# Fitting a nanobody to an ABM domain-containing protein

How does a binder grip a surface where greasy side chains sit right beside charged ones? That was the problem posed by an ABM domain-containing protein from Desulfosarcina. The site brought together a helix with lysines among its hydrophobic residues, a strand with both aromatic and charged side chains, and a loop carrying a glutamine.

The target sequence: MITILFSVRVVDGKVEAFHEFAEQATPLSRADDGCLGYVFHQQKDDPRNFVLREQWRDKEALAEHIKHLIAVFGPPKPGEQLPASMTALCESFDLKFYNVIGD

The starting nanobody: EVQLVESGGGLVQPGGSLRLSCAASGGDFDYLSMGWFRQAPGKEREFVAAINLFVDLPAYADSVKGRFTISADNSKNTAYLQMNSLKPEDTAVYYCAKSTSNGSRDWGQGTLVTVSS

Here is the predicted structure of the unmutated complex.
Amino acid sequence: MITILFSVRVVDGKVEAFHEFAEQATPLSRADDGCLGYVFHQQKDDPRNFVLREQWRDKEALAEHIKHLIAVFGPPKPGEQLPASMTALCESFDLKFYNVIGD
Amino acid sequence: EVQLVESGGGLVQPGGSLRLSCAASGGDFDYLSMGWFRQAPGKEREFVAAINLFVDLPAYADSVKGRFTISADNSKNTAYLQMNSLKPEDTAVYYCAKSTSNGSRDWGQGTLVTVSS
């Protein structure tokens, strides 16, 4: 099982656009084979901060999900991994892999 | 800290082949990709190819698709660029790059590839 926390600080003035991206991305990601969880969160005290928690069965499922995101949201910039349409909304981001504590 | 060690550059005739290697050292678990950029004299550095190390997902610049193949051996933290059907336009210094989780990059020292008659 692969657990990812994807943290984003959205460009000022782009919060609504990122919220719309998150609403669109959620159902299509949850429908991808091997998705075990996919939930965006917006920070209550600072609405420009978001965290996505996603979980995938294996690396093959995650690879197909990345291809699906690119097919729907467009290609990344050269040498980057995430759709350019999404990263353009981000002032900064961080994507890290986690181990689960507990069963 | 990540160190990148490149090898495999050299002089080759048009139509020839070369294989570049880039070995990463250091225990950086939060990185996502390795790849190559190139810089010809008087030009800006441009993307060539990258591979997502976690899911083995390659990407290529349009100018090299079908001629270059990127691969990785995760057990050795090494990426390989097989360059076939080389053209004079491919002449450049090739820089290995490794992306971190926040989109910043670590760079190798560069290796010169010269394609000339």
């Amino acid at each position: 099982m692969i657990t990812i926390l994807f943290s984003v600080r959205v460009v000022d003035g782009k919060v609504e656009a990122f919220h719309e991206f998150a609403e669109q991305a959620t159902p299509l990601s949850r429908a991808d084979d091997g998705c075990l969880g996919y939930v965006f969160h917006q920070q209550k005290d600072d609405p420009r901060n978001f965290v996505l928690r996603e979980q995938w069965r294996d690396k093959e499922a995650l690879a197909e999900h990345i291809k699906h995101l690119i097919a729907v949201f467009g290609p990344p910039k050269p040498g980057e991994q995430l759709p350019a349409s999404m990263t353009a909304l981000c002032e900064s981001f961080d994507l890290k892999f986690y181990n689960v504590i507990g069963d | 800290e990540v160190q990148l060690v490149e090898s495999g550059g050299g002089l080759v005739q048009p139509g020839g082949s070369l294989r570049l290697s880039c070995a990463a050292s250091g225990g950086d678990f939060d990185y996502l990709s390795m790849g190559w950029f190139r810089q010809a004299p008087g030009k800006e550095r441009e993307f060539v190819a990258a591979i997502n190390l976690f899911v083995d997902l390659p990407a290529y610049a349009d100018s090299v698709k079908g001629r270059f193949t990127i691969s990785a051996d995760n057990s050795k933290n090494t990426a390989y660029l097989q360059m076939n059907s080389l053209k004079p336009e491919d002449t450049a210094v090739y820089y290995c790059a490794k992306s971190t989780s926040n989109g910043s990059r670590d760079w190798g020292q560069g290796t010169l590839v010269t394609v000339s008659s």

Numbering runs sequentially along each chain, not by an antibody scheme. Every structure and every verdict on binding came from computation, not measurement.

In the starting model, the binder's Val55 and Leu57, in CDR2, rested on the target's helix, while Phe54 met the target's Phe97. The binder's Asp30 and Ser101 held the strand, and Ser33, Phe47 and Asn52 faced the loop. Each trial was compared with the current lead, initially this design.

## Trial 1: Phe29His + Leu32Tyr + Leu57Val

Given Phe29His + Leu32Tyr + Leu57Val, the binder was predicted to bind worse. Neither CDR1 residue, Phe29 or Leu32, had made a lasting contact, whereas Leu57 had lain against the target's Ile66 and Lys67. Valine may have been too short to reach them, but the variant could not be placed reliably, and the starting design stayed.

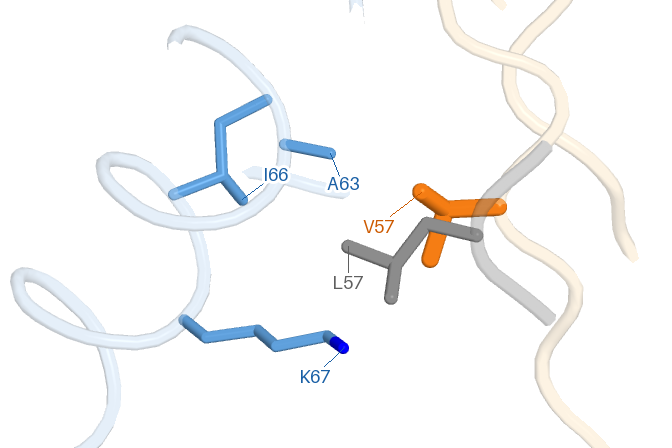
Leu57Val beside Ala63, Ile66 and Lys67, with the old side chain gray, the new one orange and the target's residues blue. These views use one predicted model apiece and draw its polar contacts as dashes; the discussion ignores those that don't recur across predictions.

## Trial 2: Phe29Tyr + Ser33Asn + Val55Ala

In the Phe29Tyr + Ser33Asn + Val55Ala variant, predicted recognition of the target was poorer. Ser33 had touched the target's Gln81, and Val55 its Lys59, Leu62 and Ala63. Alanine offered that helix less surface, but without a trustworthy model, no single mutation could be blamed. All were dropped.

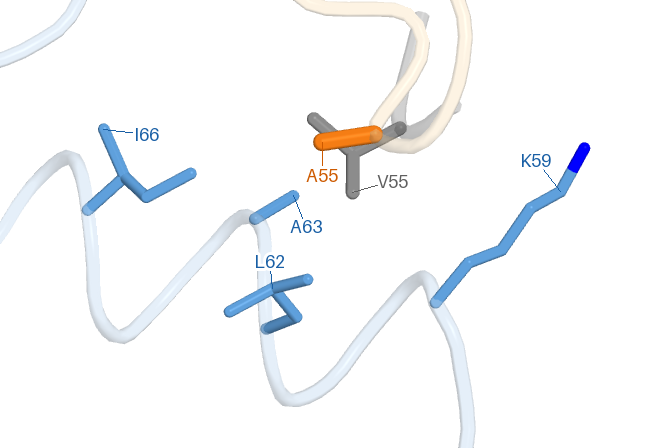
Val55Ala beside the target's Lys59, Leu62, Ala63 and Ile66.

## Trial 3: Phe54Tyr

With Phe54Tyr, the modelled association improved. Phenylalanine at this CDR2 position had met only the target's Phe97. Tyrosine kept that contact and also reached Ile2, Lys59 and Leu62. Its hydroxyl made no evident hydrogen bond, so the gain plausibly came from a broader fit between strand and helix. This became the current lead.

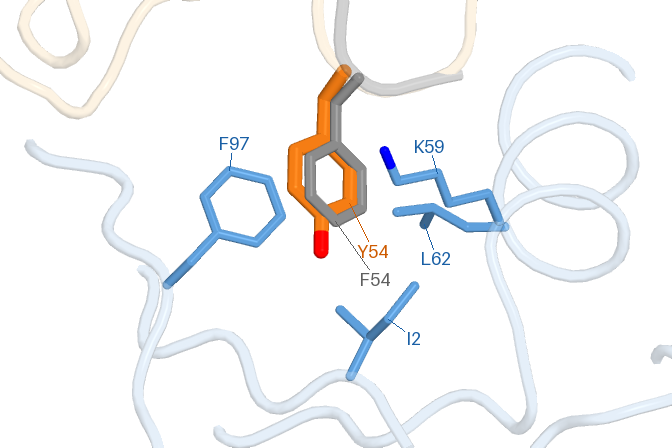
Phe54Tyr with the target's Ile2, Lys59, Leu62 and Phe97.

## Trial 4: Ser101Tyr

Ser101Tyr made predicted binding much weaker. In CDR3, serine had hydrogen-bonded to the target's Asp94 and Lys96 and paired its backbone with that of Leu95. Tyrosine lay across Leu95, Lys96 and Phe97 with none of those bonds, and the binder's Tyr54 lost the target's Lys59. The ring probably kept the backbones apart, so serine stayed.

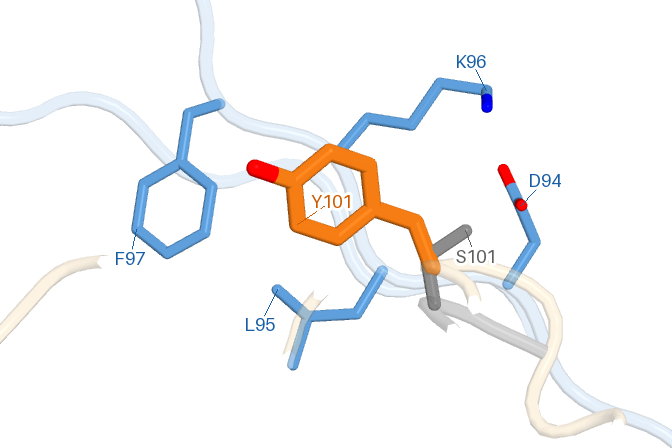
Ser101Tyr along the target's Asp94, Leu95, Lys96 and Phe97.

## Trial 5: Ser101Gly

Given Ser101Gly, the binder was expected to bind worse. Glycine preserved the backbone bond to the target's Leu95 but, lacking a hydroxyl, gave up the bonds to Asp94 and Lys96. The binder's Tyr54 also slipped off the target's Ile2. Those losses likely explained the decline, and the lead was unchanged.

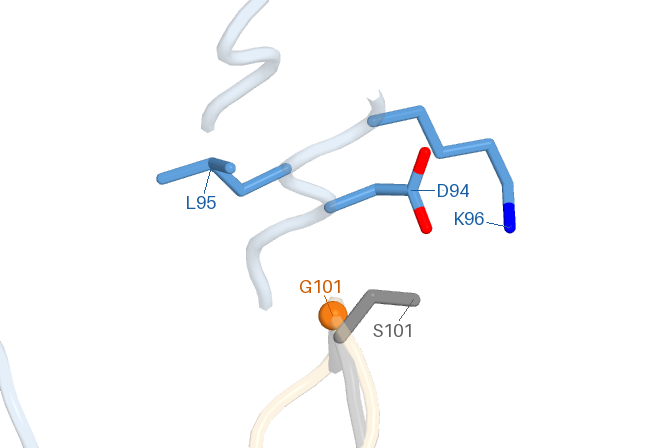
Ser101Gly next to the target's Asp94, Leu95 and Lys96.

## Trial 6: Ser33Leu + Tyr54Arg + Leu57Val

In the Ser33Leu + Tyr54Arg + Leu57Val variant, computed recognition was far poorer. It put bulk beside the target's Gln81, replaced a ring with a positive charge near its Lys59, and shortened the side chain facing its Ile66. Any of these might have hurt, but no dependable arrangement emerged, and none was kept.

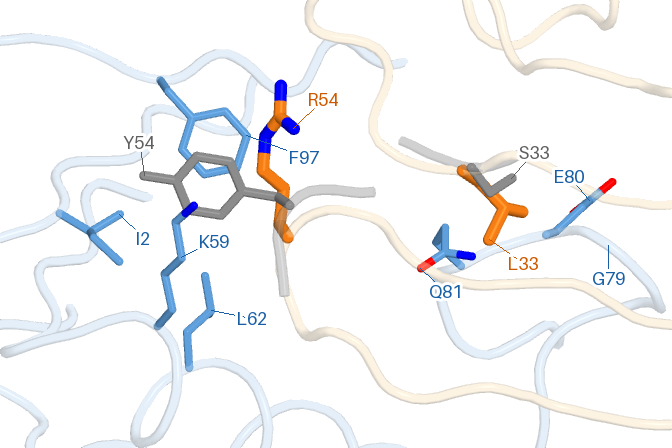
Tyr54Arg and Ser33Leu laid onto the earlier design's pose, near the target's Lys59, Leu62, Gln81 and Phe97.

## Trial 7: Leu32Arg

With Leu32Arg, the predicted association deteriorated. Leucine had grazed the target's Gln81 and Leu95; arginine grazed Leu95 and Lys96. The binder's Asp30 and Ser101 lost their polar bonds to that lysine, and Leu57 lost the target's Lys67, although Tyr31 found its Phe97. A positive charge beside Lys96 may have unsettled the network, and arginine was not retained.

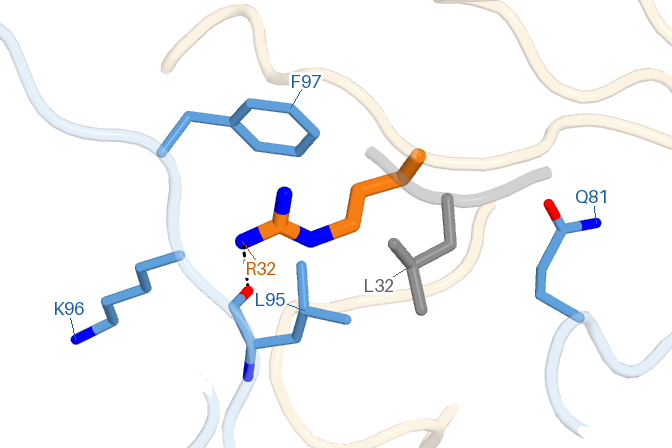
Leu32Arg among the target's Gln81, Leu95, Lys96 and Phe97.

## Trial 8: Leu32Tyr + Ile51Arg + Gly103Lys

Leu32Tyr + Ile51Arg + Gly103Lys made modelled binding much weaker. All these positions had been marginal to the interface. Now Tyr32 hydrogen-bonded to the target's Lys59, both Tyr32 and Arg51 made backbone hydrogen bonds with its Gln81, and Lys103 touched its Asp94. But the nanobody had docked differently, so these contacts were not simply additions to the old interface. The lead stood.

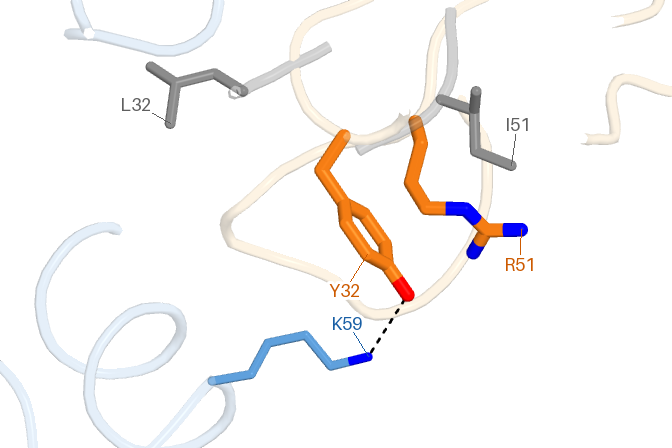
Leu32Tyr and Ile51Arg with the target's Lys59, the old binder laid onto the new pose.

## Trial 9: Leu32Ile + Val55Thr + Ser101Gly

Given Leu32Ile + Val55Thr + Ser101Gly, the binder was predicted to bind better. Ile32 settled against the target's Gln81, which leucine had only brushed. Thr55 kept the target's Leu62 and Ala63 but not Lys59, and Gly101 kept only the backbone bond to its Leu95.

Elsewhere, the binder's Asp56 gained a salt bridge with the target's Lys59, and Arg105 bonded to the backbone of its Gly79, while Asn52 and Tyr54 lost some packing. Since Ser101Gly alone had been unfavorable, the gain presumably depended on one or both of its companions. All three entered the new lead.

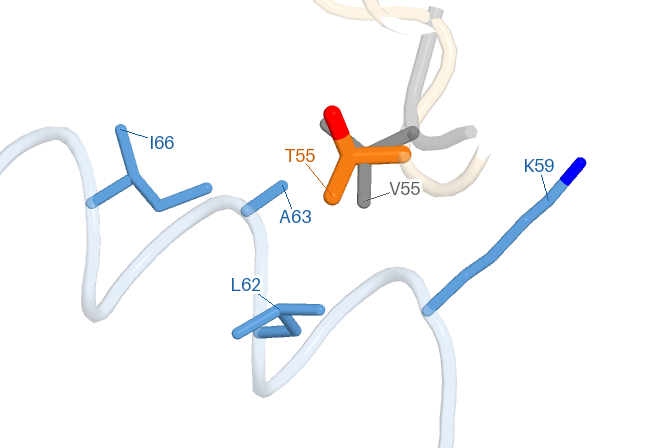
Val55Thr beside the target's Lys59, Leu62, Ala63 and Ile66.

## Trial 10: Tyr54Phe + Gly103Ser

In the Tyr54Phe + Gly103Ser variant, predicted recognition was far poorer. Phe54 added the target's Lys59, Leu62 and Ala63 to its Phe97 contact, and Ser103 paired backbones with the target's Phe93, which glycine had hardly touched. However, the binder shifted, Thr55 slid along the helix, and the salt bridges from Asp30 and Asp56 broke. Those losses may have outweighed the gains, and both mutations were dropped.

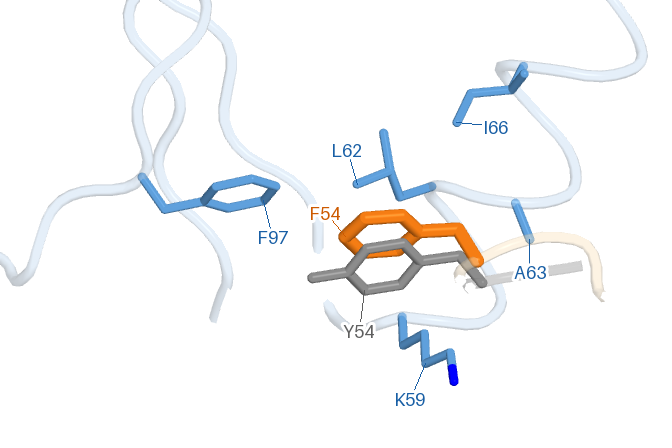
Tyr54Phe with the target's Lys59, Leu62, Ala63 and Phe97, the old binder laid onto the new pose.

## Trial 11: Tyr54Glu

With Tyr54Glu, the modelled association held about level. In this lead, tyrosine's only steady partner was the target's Phe97, and glutamate kept it, presumably through its methylene groups. A ring therefore seemed dispensable in this setting, but with nothing gained, tyrosine stayed.

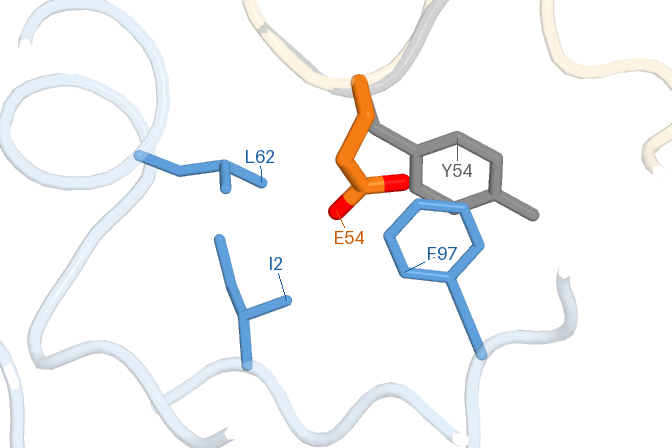
Tyr54Glu near the target's Ile2, Leu62 and Phe97.

## Trial 12: Phe29Ser + Asp30Asn

Phe29Ser + Asp30Asn made predicted binding stronger. Position 29 had no regular partner before or after. Asp30 had formed a salt bridge with the target's Lys96; Asn30 leaned on that lysine and hydrogen-bonded to the backbone of Leu95. An amide can donate a bond that a carboxylate cannot, which may have helped, though Ser29 could also have influenced the shape of CDR1. The pair became part of the current lead.

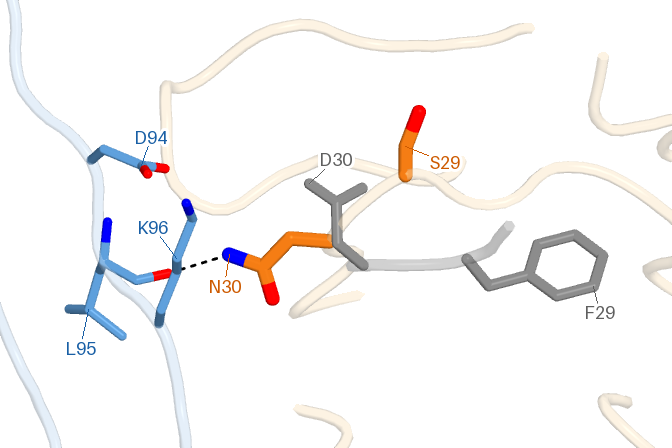
Asp30Asn and Phe29Ser near the target's Asp94, Leu95 and Lys96.

## Trial 13: Ile32His + Tyr54Val + Leu57Gln

Given Ile32His + Tyr54Val + Leu57Gln, the binder was expected to bind far worse. Ile32 had spanned the target's Gln81 and Phe97; histidine traded Gln81 for contact and a hydrogen bond with Leu95. Val54 still met the target's Phe97, but Gln57 kept only Ala63, losing Ile66 and Lys67. Reduced hydrophobic cover on the helix was one plausible cause, and the lead remained.

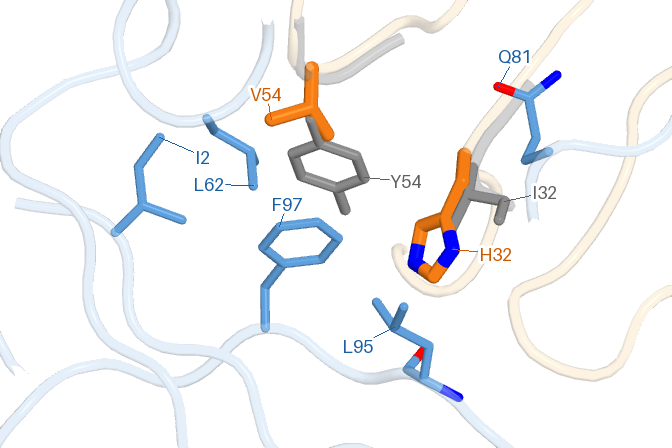
Ile32His and Tyr54Val with the target's Leu62, Gln81, Leu95 and Phe97.

## Trial 14: Leu57Lys + Gly101Leu

In the Leu57Lys + Gly101Leu variant, computed recognition was much poorer. Lysine brought a like charge toward the target's Lys67, and leucine added bulk where glycine had paired with the backbone of its Leu95. Both were conceivable causes, but the complex was too uncertain to tell, and neither went forward.

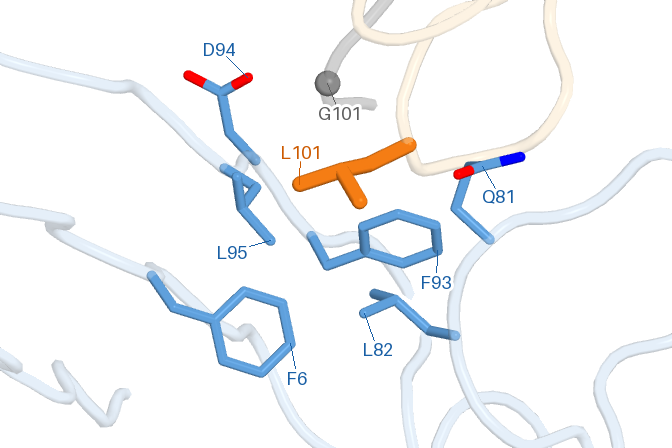
Gly101Leu laid onto the earlier design's pose, near the target's Gln81, Phe93, Asp94 and Leu95.

## Trial 15: Ile32Ser + Tyr54Pro + Leu57Glu

With Ile32Ser + Tyr54Pro + Leu57Glu, the predicted association deteriorated sharply. The variant gave up side chains that had covered the target's Gln81, Phe97 and helix, and proline also constrained the CDR2 backbone. Glutamate might have paired with the target's Lys67, but there was no credible model to show it. The lead was kept.

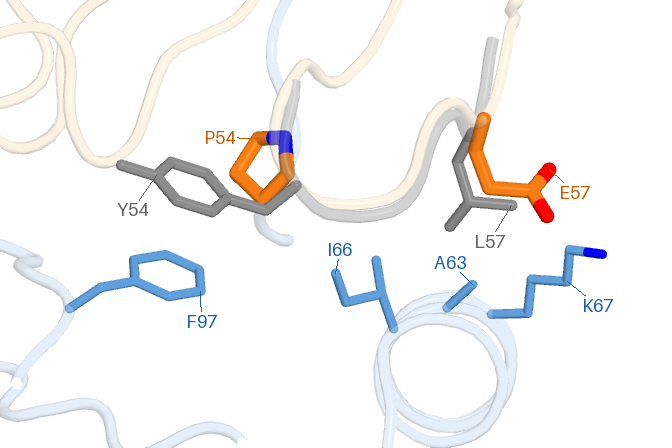
Leu57Glu and Tyr54Pro with the target's Ala63, Ile66, Lys67 and Phe97.

## Trial 16: Gly101Lys

Gly101Lys made modelled binding much weaker. Lysine retained the backbone bond to the target's Leu95 and added contact with Leu95 and Phe97. The binder's Arg105 gained a bond to the backbone of the target's Pro78, but Ile32 lost its Gln81. The contacts hardly explained so large a drop, although crowding would fit the earlier result with tyrosine. Glycine stayed.

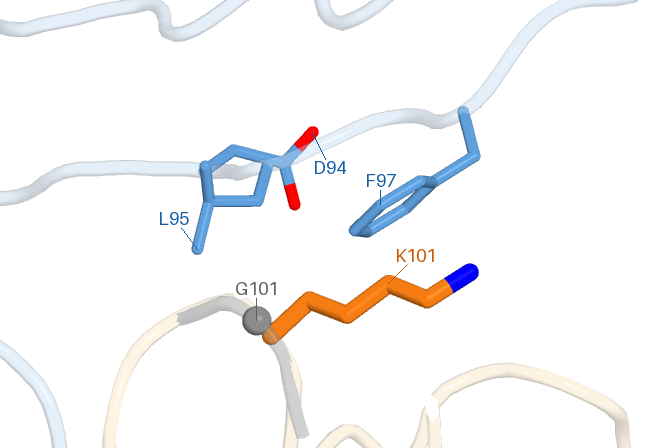
Gly101Lys beside the target's Asp94, Leu95 and Phe97.

## Trial 17: Thr55Val + Arg105Met

Given Thr55Val + Arg105Met, the binder was predicted to bind worse. Valine covered more helix than threonine, adding the target's Lys59 and Ile66, though the binder's Leu57 lost Ala63. Methionine gave up arginine's bond to the backbone of the target's Gly79, which the binder's framework Phe37 now touched. That lost bond may have mattered, but it was not tested alone. Neither mutation was kept.

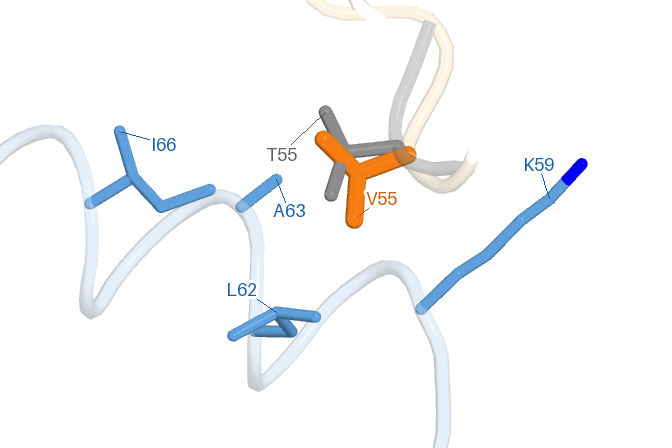
Thr55Val against the target's Lys59, Leu62, Ala63 and Ile66.

## Trial 18: Leu57Arg + Asn102Leu

In the Leu57Arg + Asn102Leu variant, expected recognition was far poorer. Arginine put a positive charge near the target's Lys67, and leucine replaced a polar side chain that had rested on its Asp94. Both looked chemically mismatched, though no reliable placement was found to support that reading. The lead was unchanged.

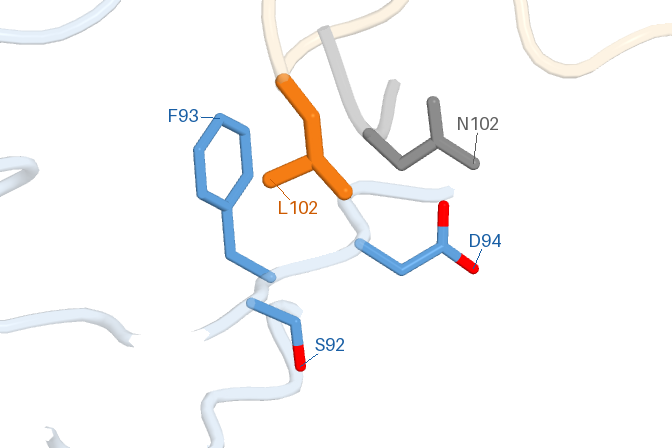
Asn102Leu laid onto the earlier design's pose, by the target's Ser92, Phe93 and Asp94.

## Trial 19: Leu57Tyr

With Leu57Tyr, the predicted association deteriorated. Leucine had fitted against the target's Ala63, Ile66 and Lys67, whereas tyrosine reached only Lys67. A flat ring apparently followed the helix less well than a branched aliphatic chain, and leucine stayed.

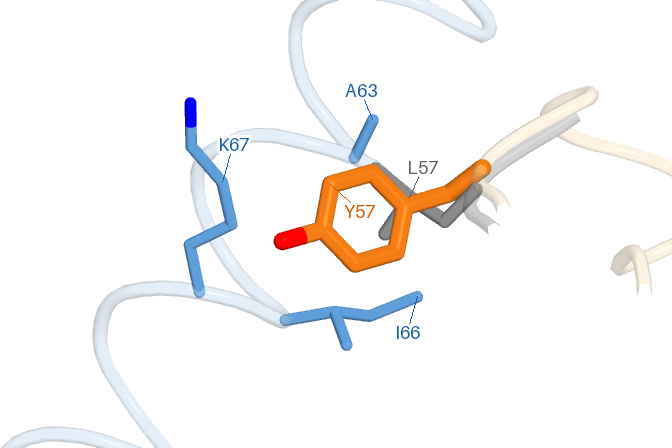
Leu57Tyr beside the target's Ala63, Ile66 and Lys67.

## What this target wants from a binder

The best design was the lead from trial 12, carrying Phe29Ser + Asp30Asn + Leu32Ile + Phe54Tyr + Val55Thr + Ser101Gly. It was predicted to bind far better than the start, with a confidently modelled interface.

Its sequence: EVQLVESGGGLVQPGGSLRLSCAASGGDSNYISMGWFRQAPGKEREFVAAINLYTDLPAYADSVKGRFTISADNSKNTAYLQMNSLKPEDTAVYYCAKSTGNGSRDWGQGTLVTVSS

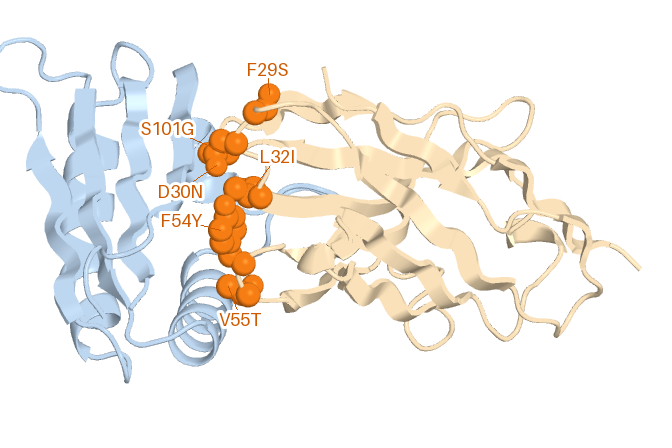
The whole final complex, with the target pale blue, the binder pale orange and the side chains that differ from the start as orange spheres.

On the target's helix, the predictions favored a binder with leucine at 57 over Ala63, Ile66 and Lys67. Every variant that replaced it fared worse, although only tyrosine was tried alone. Beside it, compact Thr55 covered the target's Leu62 and Ala63, and acidic Asp56 paired with its Lys59. Position 54 supplied contact with the target's Phe97, where tyrosine beat phenylalanine early and glutamate later served about equally.

On the strand, the predictions favored a small residue at binder position 101, serine or glycine depending on context, with its backbone bonded to the target's Leu95. The polar amides of Asn30 and Asn102 met the target's Lys96 and Asp94. At the loop, the binder's Ile32, Ser33 and Asn52 surrounded Gln81, Phe47 lay on Pro78 and Gly79, and Arg105 bonded to the Gly79 backbone.

The predictions argued against bulk at 101, arginine at 32 near the target's Lys96, and, less directly, charge at 57. They also disfavored combinations that won new contacts while moving the binder from its established seat.